The target is a HicB family protein from Streptomyces.

Target sequence: MITYKATAERRGPFWVVRVDGLPEGEQNTTQGLTWTEAHENARDLVSLVLGIDDDPAAYAVELLLAEASGRTTPTH

Starting nanobody (VHH), numbered sequentially like the target: EVQLVESGGGLVQAGGFLRLSCELRGSSISLKAMAWFRQAPGKEREFVAGMDKDALYAEFVKGRFTISRDNAKSTVYLQMSSLKPEDTAIYFCARVLGGLKHVNPEYGVYWGRGTQVTVSS

The predicted pose of the binder on its target:
């Protein structure tokens, strides 16, 4: 089972999520209003980009807070 | 890799009609929440219609456009009637991530490539 790492940062009312390990050139970013929704949407994005069922036995997404840096520190 | 394939666009006279189709290709992934957006030159992409189990329409198109789906064909449709020149735009199909309630076109959808609709007067 493959686990995809994803990082989330708060931007206004949303968690903006970037998923690592997806093919280059494919969409790798989504969002959610809550942490749980952001995680669910990140799983949904992986399913769509890779063309696989969102079966929990097929893959997992590990959602982590973005580290404090220039690109991960929103002013909102 | 899943693809959203739009078709059915084209040139039509004002008062005419078109049916846009959007097929979700590349897997057995369910349609879930699907939507149509449009973008006219120089304008932002705007919601037109969406469907999960029920249809939702932007106020400006209610009554003229009908969204529907065929789950067996993994296809969603936009039936457009009483077309006006201001409906001229690129129409994008989208698979909505997280449902229709809080759609953010920047990060909240998986986009198709678009199909041009041109309505001449």
């Amino acid at each position: 089972m493959i686990t995809y790492k994803a990082t989330a940062e708060r931007r206004g009312p949303f968690w903006v999520v970037r998923v690592d390990g997806l093919p280059e050139g494919e969409q790798n970013t989504t969002q959610g209003l809550t942490w749980t929704e952001a995680h669910e949407n990140a799983r949904d994005l992986v399913s769509l980009v890779l063309g696989i069922d969102d079966d929990p036995a097929a893959y997992a997404v590990e959602l982590l807070l973005a580290e404090a840096s220039g690109r991960t520190t929103p002013t909102h | 890799e899943v693809q959203l394939v739009e078709s059915g666009g084209g040139l039509v006279q004002a008062g005419g009609f078109l049916r846009l189709s959007c097929e979700l290709r590349g897997s057995s992934i369910s349609l879930k929440a699907m939507a149509w957006f449009r973008q006219a030159p120089g304008k932002e992409r705007e919601f037109v219609a969406g469907m999960d189990k029920d249809a939702l329409y932007a106020e400006f198109v209610k009554g003229r456009f009908t969204i529907s789906r065929d789950n067996a064909k993994s296809t969603v449709y936009l039936q457009m009637s009483s077309l006006k020149p201001e409906d001229t735009a690129i129409y994008f199909c989208a698979r909505v991530l997280g449902g229709l309630k809080h759609v953010n076109p920047e990060y909240g959808v998986y986009w198709g490539r678009g199909t041009q609709v041109t309505v001449s007067s």

Every structure and binding outcome described here is a computational prediction rather than a measurement.

## Mutant 1: H102Y

What does H102Y, in the binder's CDR3, do to the starting design?

Result: Predicted binding is about the same. Tyr102 rests against the target's Phe14 and Leu33, whereas the starting design cannot be placed reliably. These contacts bring no clear advantage, so His102 stays.

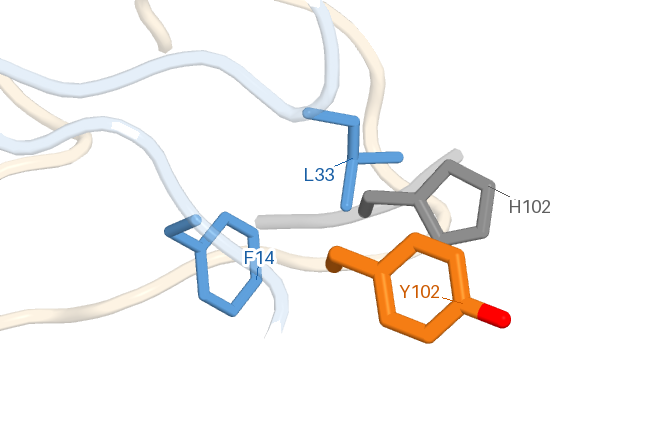
H102Y, with the old side chain gray, the new one orange and target residues Phe14 and Leu33 blue. Dashes in these pictures mark polar contacts in a single prediction; the text counts only contacts that most of the models share.

## Mutant 2: I29F

How does an aromatic ring in CDR1, I29F, fare?

Result: The mutant ranks about level with the start and is set aside. Neither has a dependable binding position, so their contacts cannot be compared.

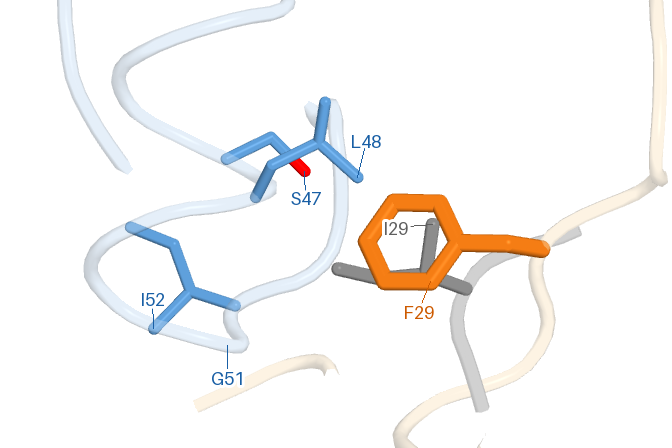
I29F with target residues Ser47, Leu48, Gly51 and Ile52.

## Mutant 3: I29S and L97A

What if two hydrophobic side chains shrink together, through I29S in CDR1 and L97A in CDR3?

Result: Predicted binding is essentially unchanged. The binder's placement remains too uncertain to interpret, and neither edit is kept.

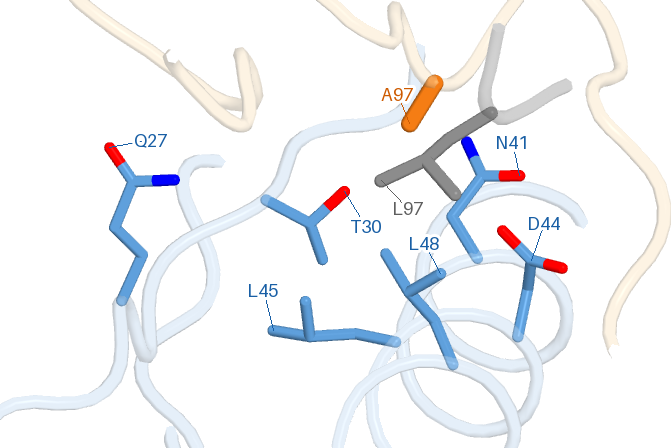
L97A with target residues including Asn41, Asp44, Leu45 and Leu48.

## Mutant 4: S27I

Does S27I, a polar-to-hydrophobic edit in CDR1, make a difference?

Result: The ranking hardly moves. There is still no trustworthy model of the complex, and the start remains the best design so far.

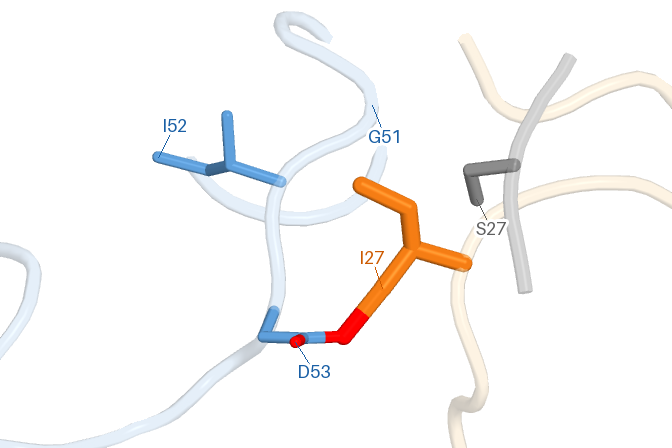
S27I with target residues Gly51, Ile52 and Asp53.

## Mutant 5: G99K

What happens when G99K gives CDR3 another positive charge?

Result: Predicted binding is stronger, and the edit is kept. The binder now takes a well-defined position, with Lys99 grazing the target's Glu37. Charge attraction or a less flexible loop may help, though so faint a contact explains little by itself.

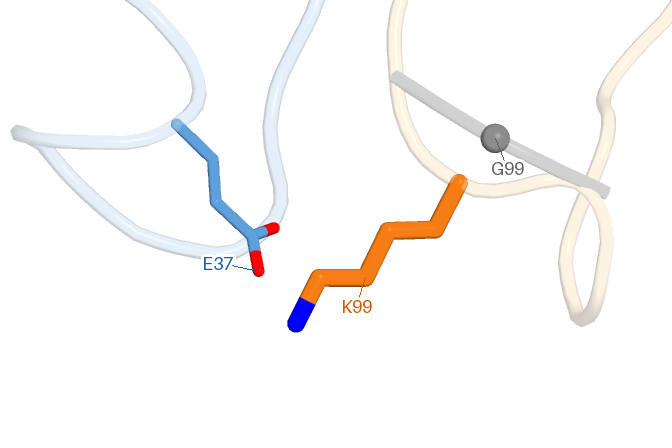
G99K with the target's Glu37.

## Mutant 6: V96R

With Lys99 in place, what does V96R do nearby in CDR3?

Result: This mutant ranks worse and is dropped. Val96 only brushes the target's Asp44, yet with arginine the binder's placement becomes uncertain again. The long side chain may fit poorly despite its complementary charge.

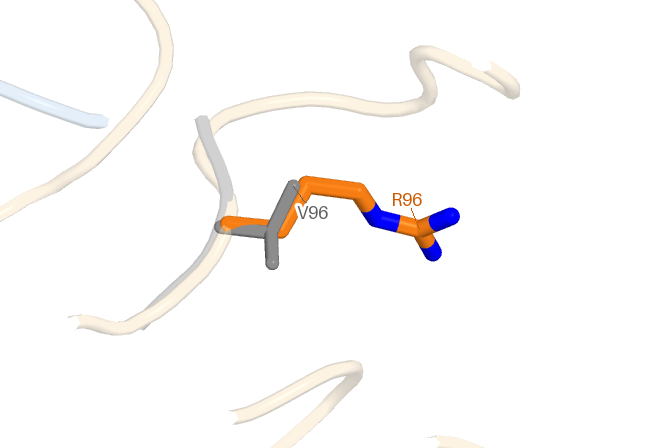
V96R, with no target residue close enough to draw.

## Mutant 7: V109Y

How does the design respond to V109Y, near the end of CDR3?

Result: Predicted binding is improved, making this the best design so far. Position 109 keeps its backbone hydrogen bond to the target's Gln27, so its own contacts do not explain the gain.

Elsewhere, the binder's Leu97 trades packing against target Asn41 for a backbone hydrogen bond to Gln31. Binder Val103 also settles against Gln31, while Asn104 loses its hydrogen bond to that residue and meets target Phe14. Tyrosine may therefore act by reseating the loop.

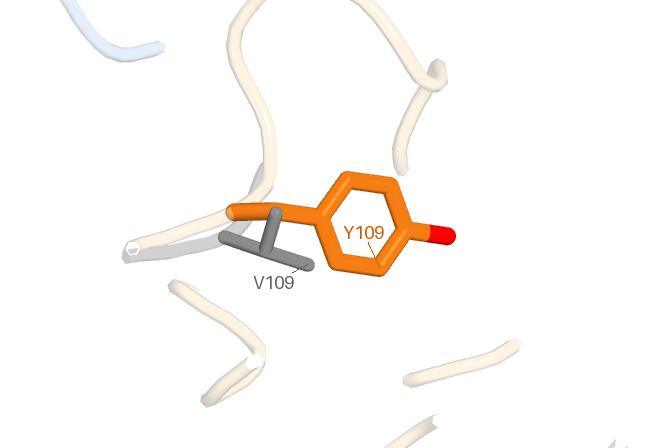
V109Y, with no target residue near enough to show.

## Mutant 8: S28H

What comes of S28H in CDR1?

Result: Predicted binding stays much as it is, and Ser28 remains. Its hydrogen bond to the target's Asp53 gives way to a glancing contact from histidine, which suggests that the bond is dispensable.

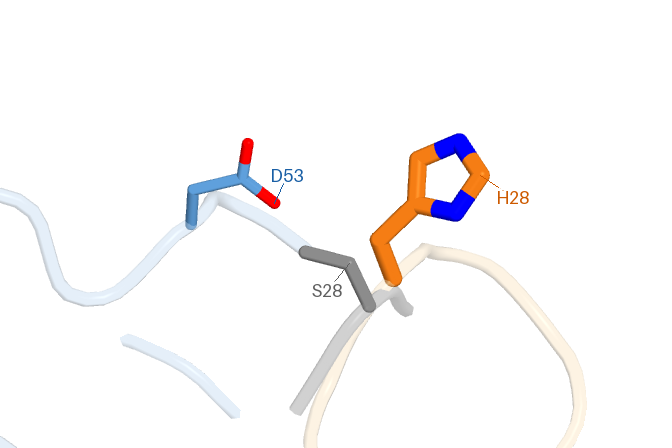
S28H with the target's Asp53.

## Mutant 9: V96I

What is the effect of V96I, which adds one carbon in CDR3?

Result: Predicted binding is weaker, so valine stays. Either side chain just reaches the target's Asp44. The binder's Lys99 gains a salt bridge to target Glu37, but its Val103 loses packing against target Gln31, hinting that the extra bulk shifts the loop.

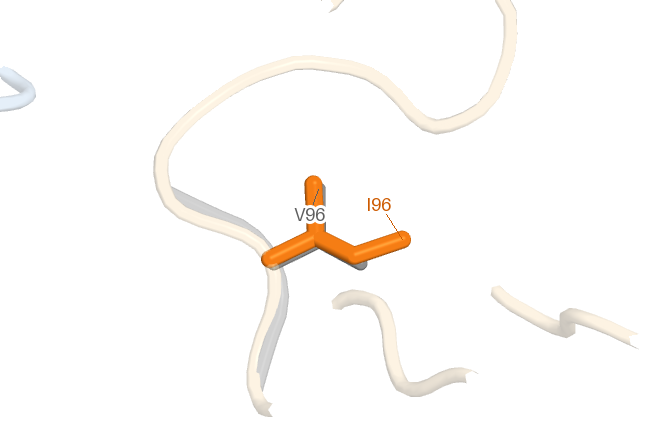
V96I, with no target residue within drawing range.

## Mutant 10: R95K

How does R95K, exchanging one positive CDR3 residue for another, compare?

Result: It ranks worse and is not kept. Lysine still lies against the target's Leu48 but loses arginine's salt bridge to Asp44. A new bridge from binder Lys99 to target Glu37 does not compensate. Arginine's longer reach and broad charged tip probably suit Asp44 better.

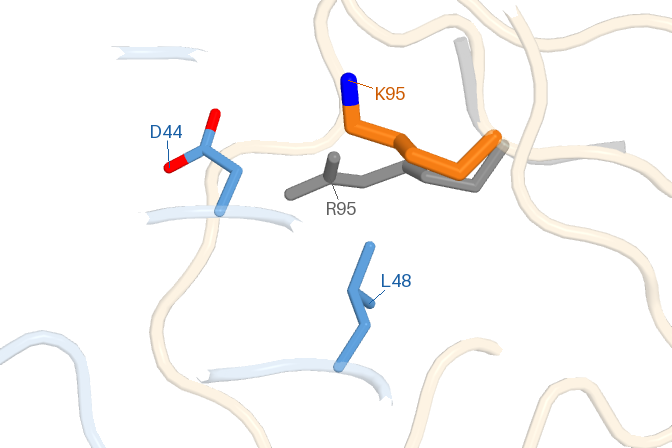
R95K with target residues Asp44 and Leu48.

## Mutant 11: I29L

Does moving a side-chain branch in CDR1, with I29L, matter?

Result: Predicted binding shows no clear change, and Ile29 stays. Its packing against the target's Leu48 becomes light contact with Ser47, Leu48 and Ile52, a difference this site seems to tolerate.

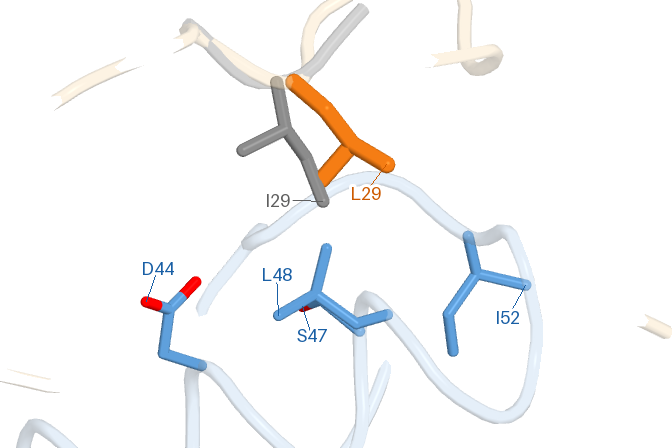
I29L with target residues Asp44, Ser47, Leu48 and Ile52.

## Mutant 12: H102R

What does H102R do in CDR3?

Result: The mutant ranks better and becomes the best design so far. Arg102 preserves histidine's packing against the target's Leu33 and adds a salt bridge to Glu37. That charge pairing is the likely benefit, consistent with uncharged tyrosine bringing no gain in the starting design.

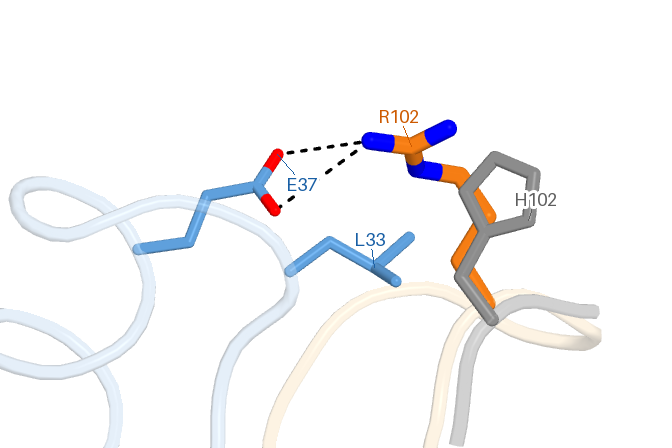
H102R with target residues Leu33 and Glu37.

## Mutant 13: S28H and I29V

What happens when CDR1 receives S28H and I29V together?

Result: Predicted binding is stronger, and both edits carry forward. His28 packs against the target's Asp53, replacing serine's hydrogen bond. Val29 sits against target Leu48, whereas Ile29 in the preceding best design only skims Ser47, Leu48 and Ile52.

The pair may seat CDR1 more snugly. Neither edit can take the credit, since S28H alone makes little difference in an earlier design and I29V is untested alone.

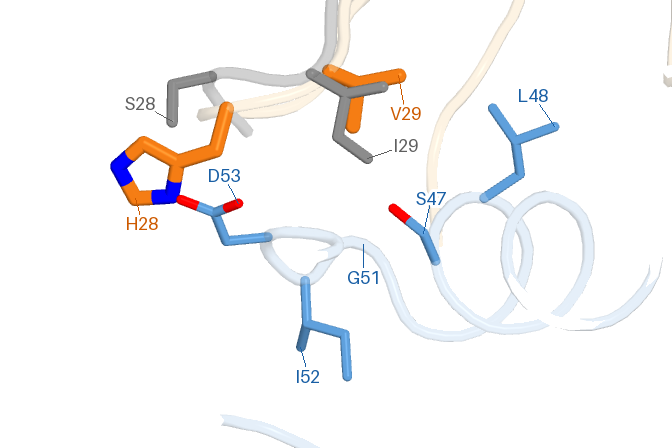
S28H and I29V with target residues including Ser47, Leu48, Ile52 and Asp53.

## Mutant 14: G98T

How does CDR3 respond when G98T adds a branched side chain?

Result: Predicted binding is greatly reduced, so glycine stays. Gly98 lightly contacts the target's Asn41, while the threonine mutant has no reliable placement. The loop may need glycine's small size or its unusual backbone freedom here.

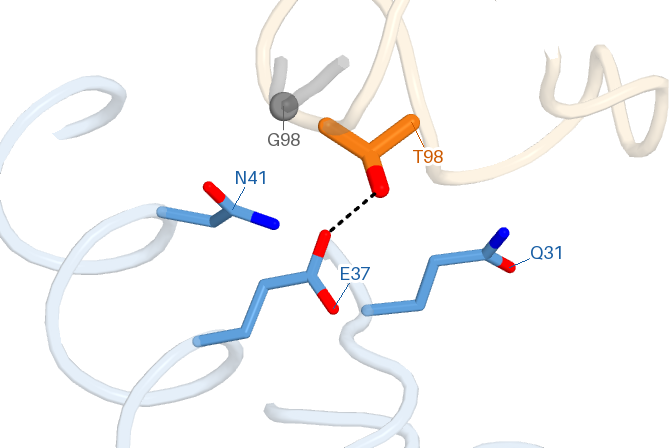
G98T with target residues Gln31, Glu37 and Asn41.

## Mutant 15: V96L

What about V96L, a hydrophobic exchange in CDR3?

Result: This mutant ranks far worse and is discarded. The marginal contact with the target's Asp44 persists, but binder Tyr107 loses its hydrogen bond to target Arg11. Arginine, isoleucine and leucine are all larger than valine, so bulk here may disturb the loop's shape.

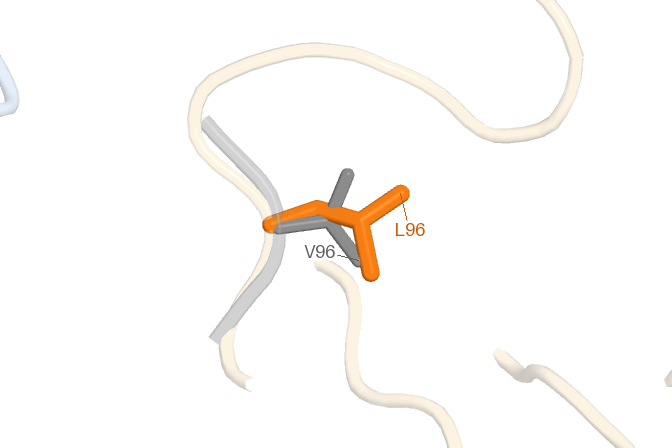
V96L, with no target residue close enough to appear.

## Mutant 16: Y107H

What follows when Y107H swaps one CDR3 ring for another?

Result: Predicted binding is weaker, and tyrosine is retained. Histidine still packs against the target's Val16, Thr29, Thr30 and Gln31. It gains a hydrogen bond to Thr29 but loses the one to Arg11 and the backbone bond to Thr30. Tyrosine's longer, hydroxyl-tipped side chain probably spans these strands better.

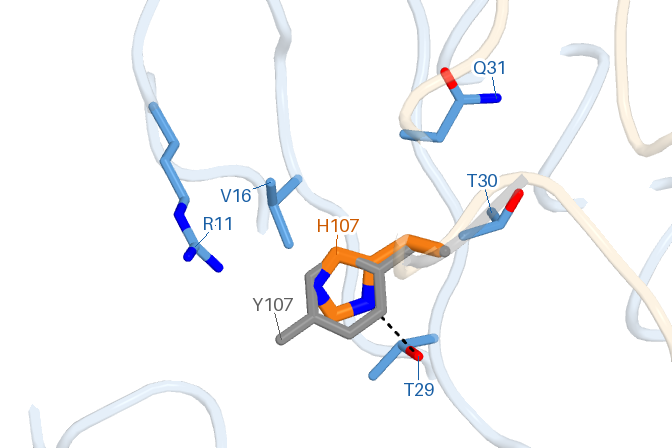
Y107H with target residues Arg11, Val16, Thr29, Thr30 and Gln31.

## The final design

The overall best design is mutant 13, which carries S28H, I29V, G99K, H102R and V109Y. It ranks far better than the start, and its interface is confidently predicted.

Final sequence: EVQLVESGGGLVQAGGFLRLSCELRGSHVSLKAMAWFRQAPGKEREFVAGMDKDALYAEFVKGRFTISRDNAKSTVYLQMSSLKPEDTAIYFCARVLGKLKRVNPEYGYYWGRGTQVTVSS

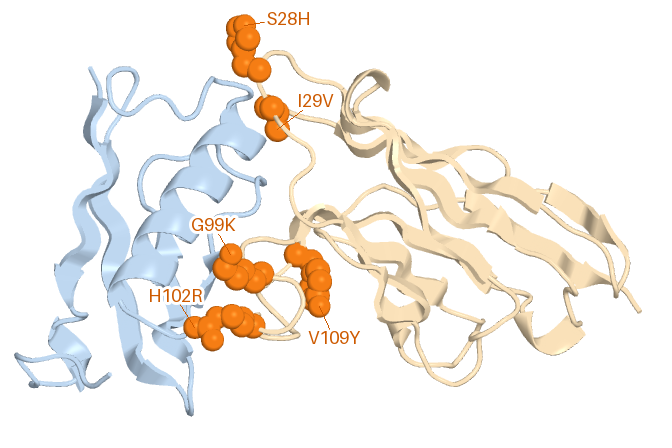
The final complex, with the target pale blue, the binder pale orange and side chains that differ from the start as orange spheres.

## What does this target want from a binder?

The predictions favor positive side chains facing the target's acidic residues. The binder's Arg95 pairs with Asp44, its Lys32 with Asp44 and Asp54, and its Arg102 with Glu37. Lysine is also favored over glycine at binder position 99.

They also favor covering the target's helical leucines. The binder's Val2, Val29, Arg95 and Tyr110 gather around Leu48, and its Leu97 covers Leu45. Along the target's strands, binder Val103, Asn104 and Tyr107 meet Gln31, with the tyrosine also bonding to Arg11. Within the binder, Tyr109 appears to help indirectly, and His28 and Val29 are favored as a pair.

The models argue against enlarging the binder's Val96, replacing Gly98 with threonine, or shortening Arg95 to lysine or Tyr107 to histidine. In this CDR3, even a conservative edit can reduce predicted binding.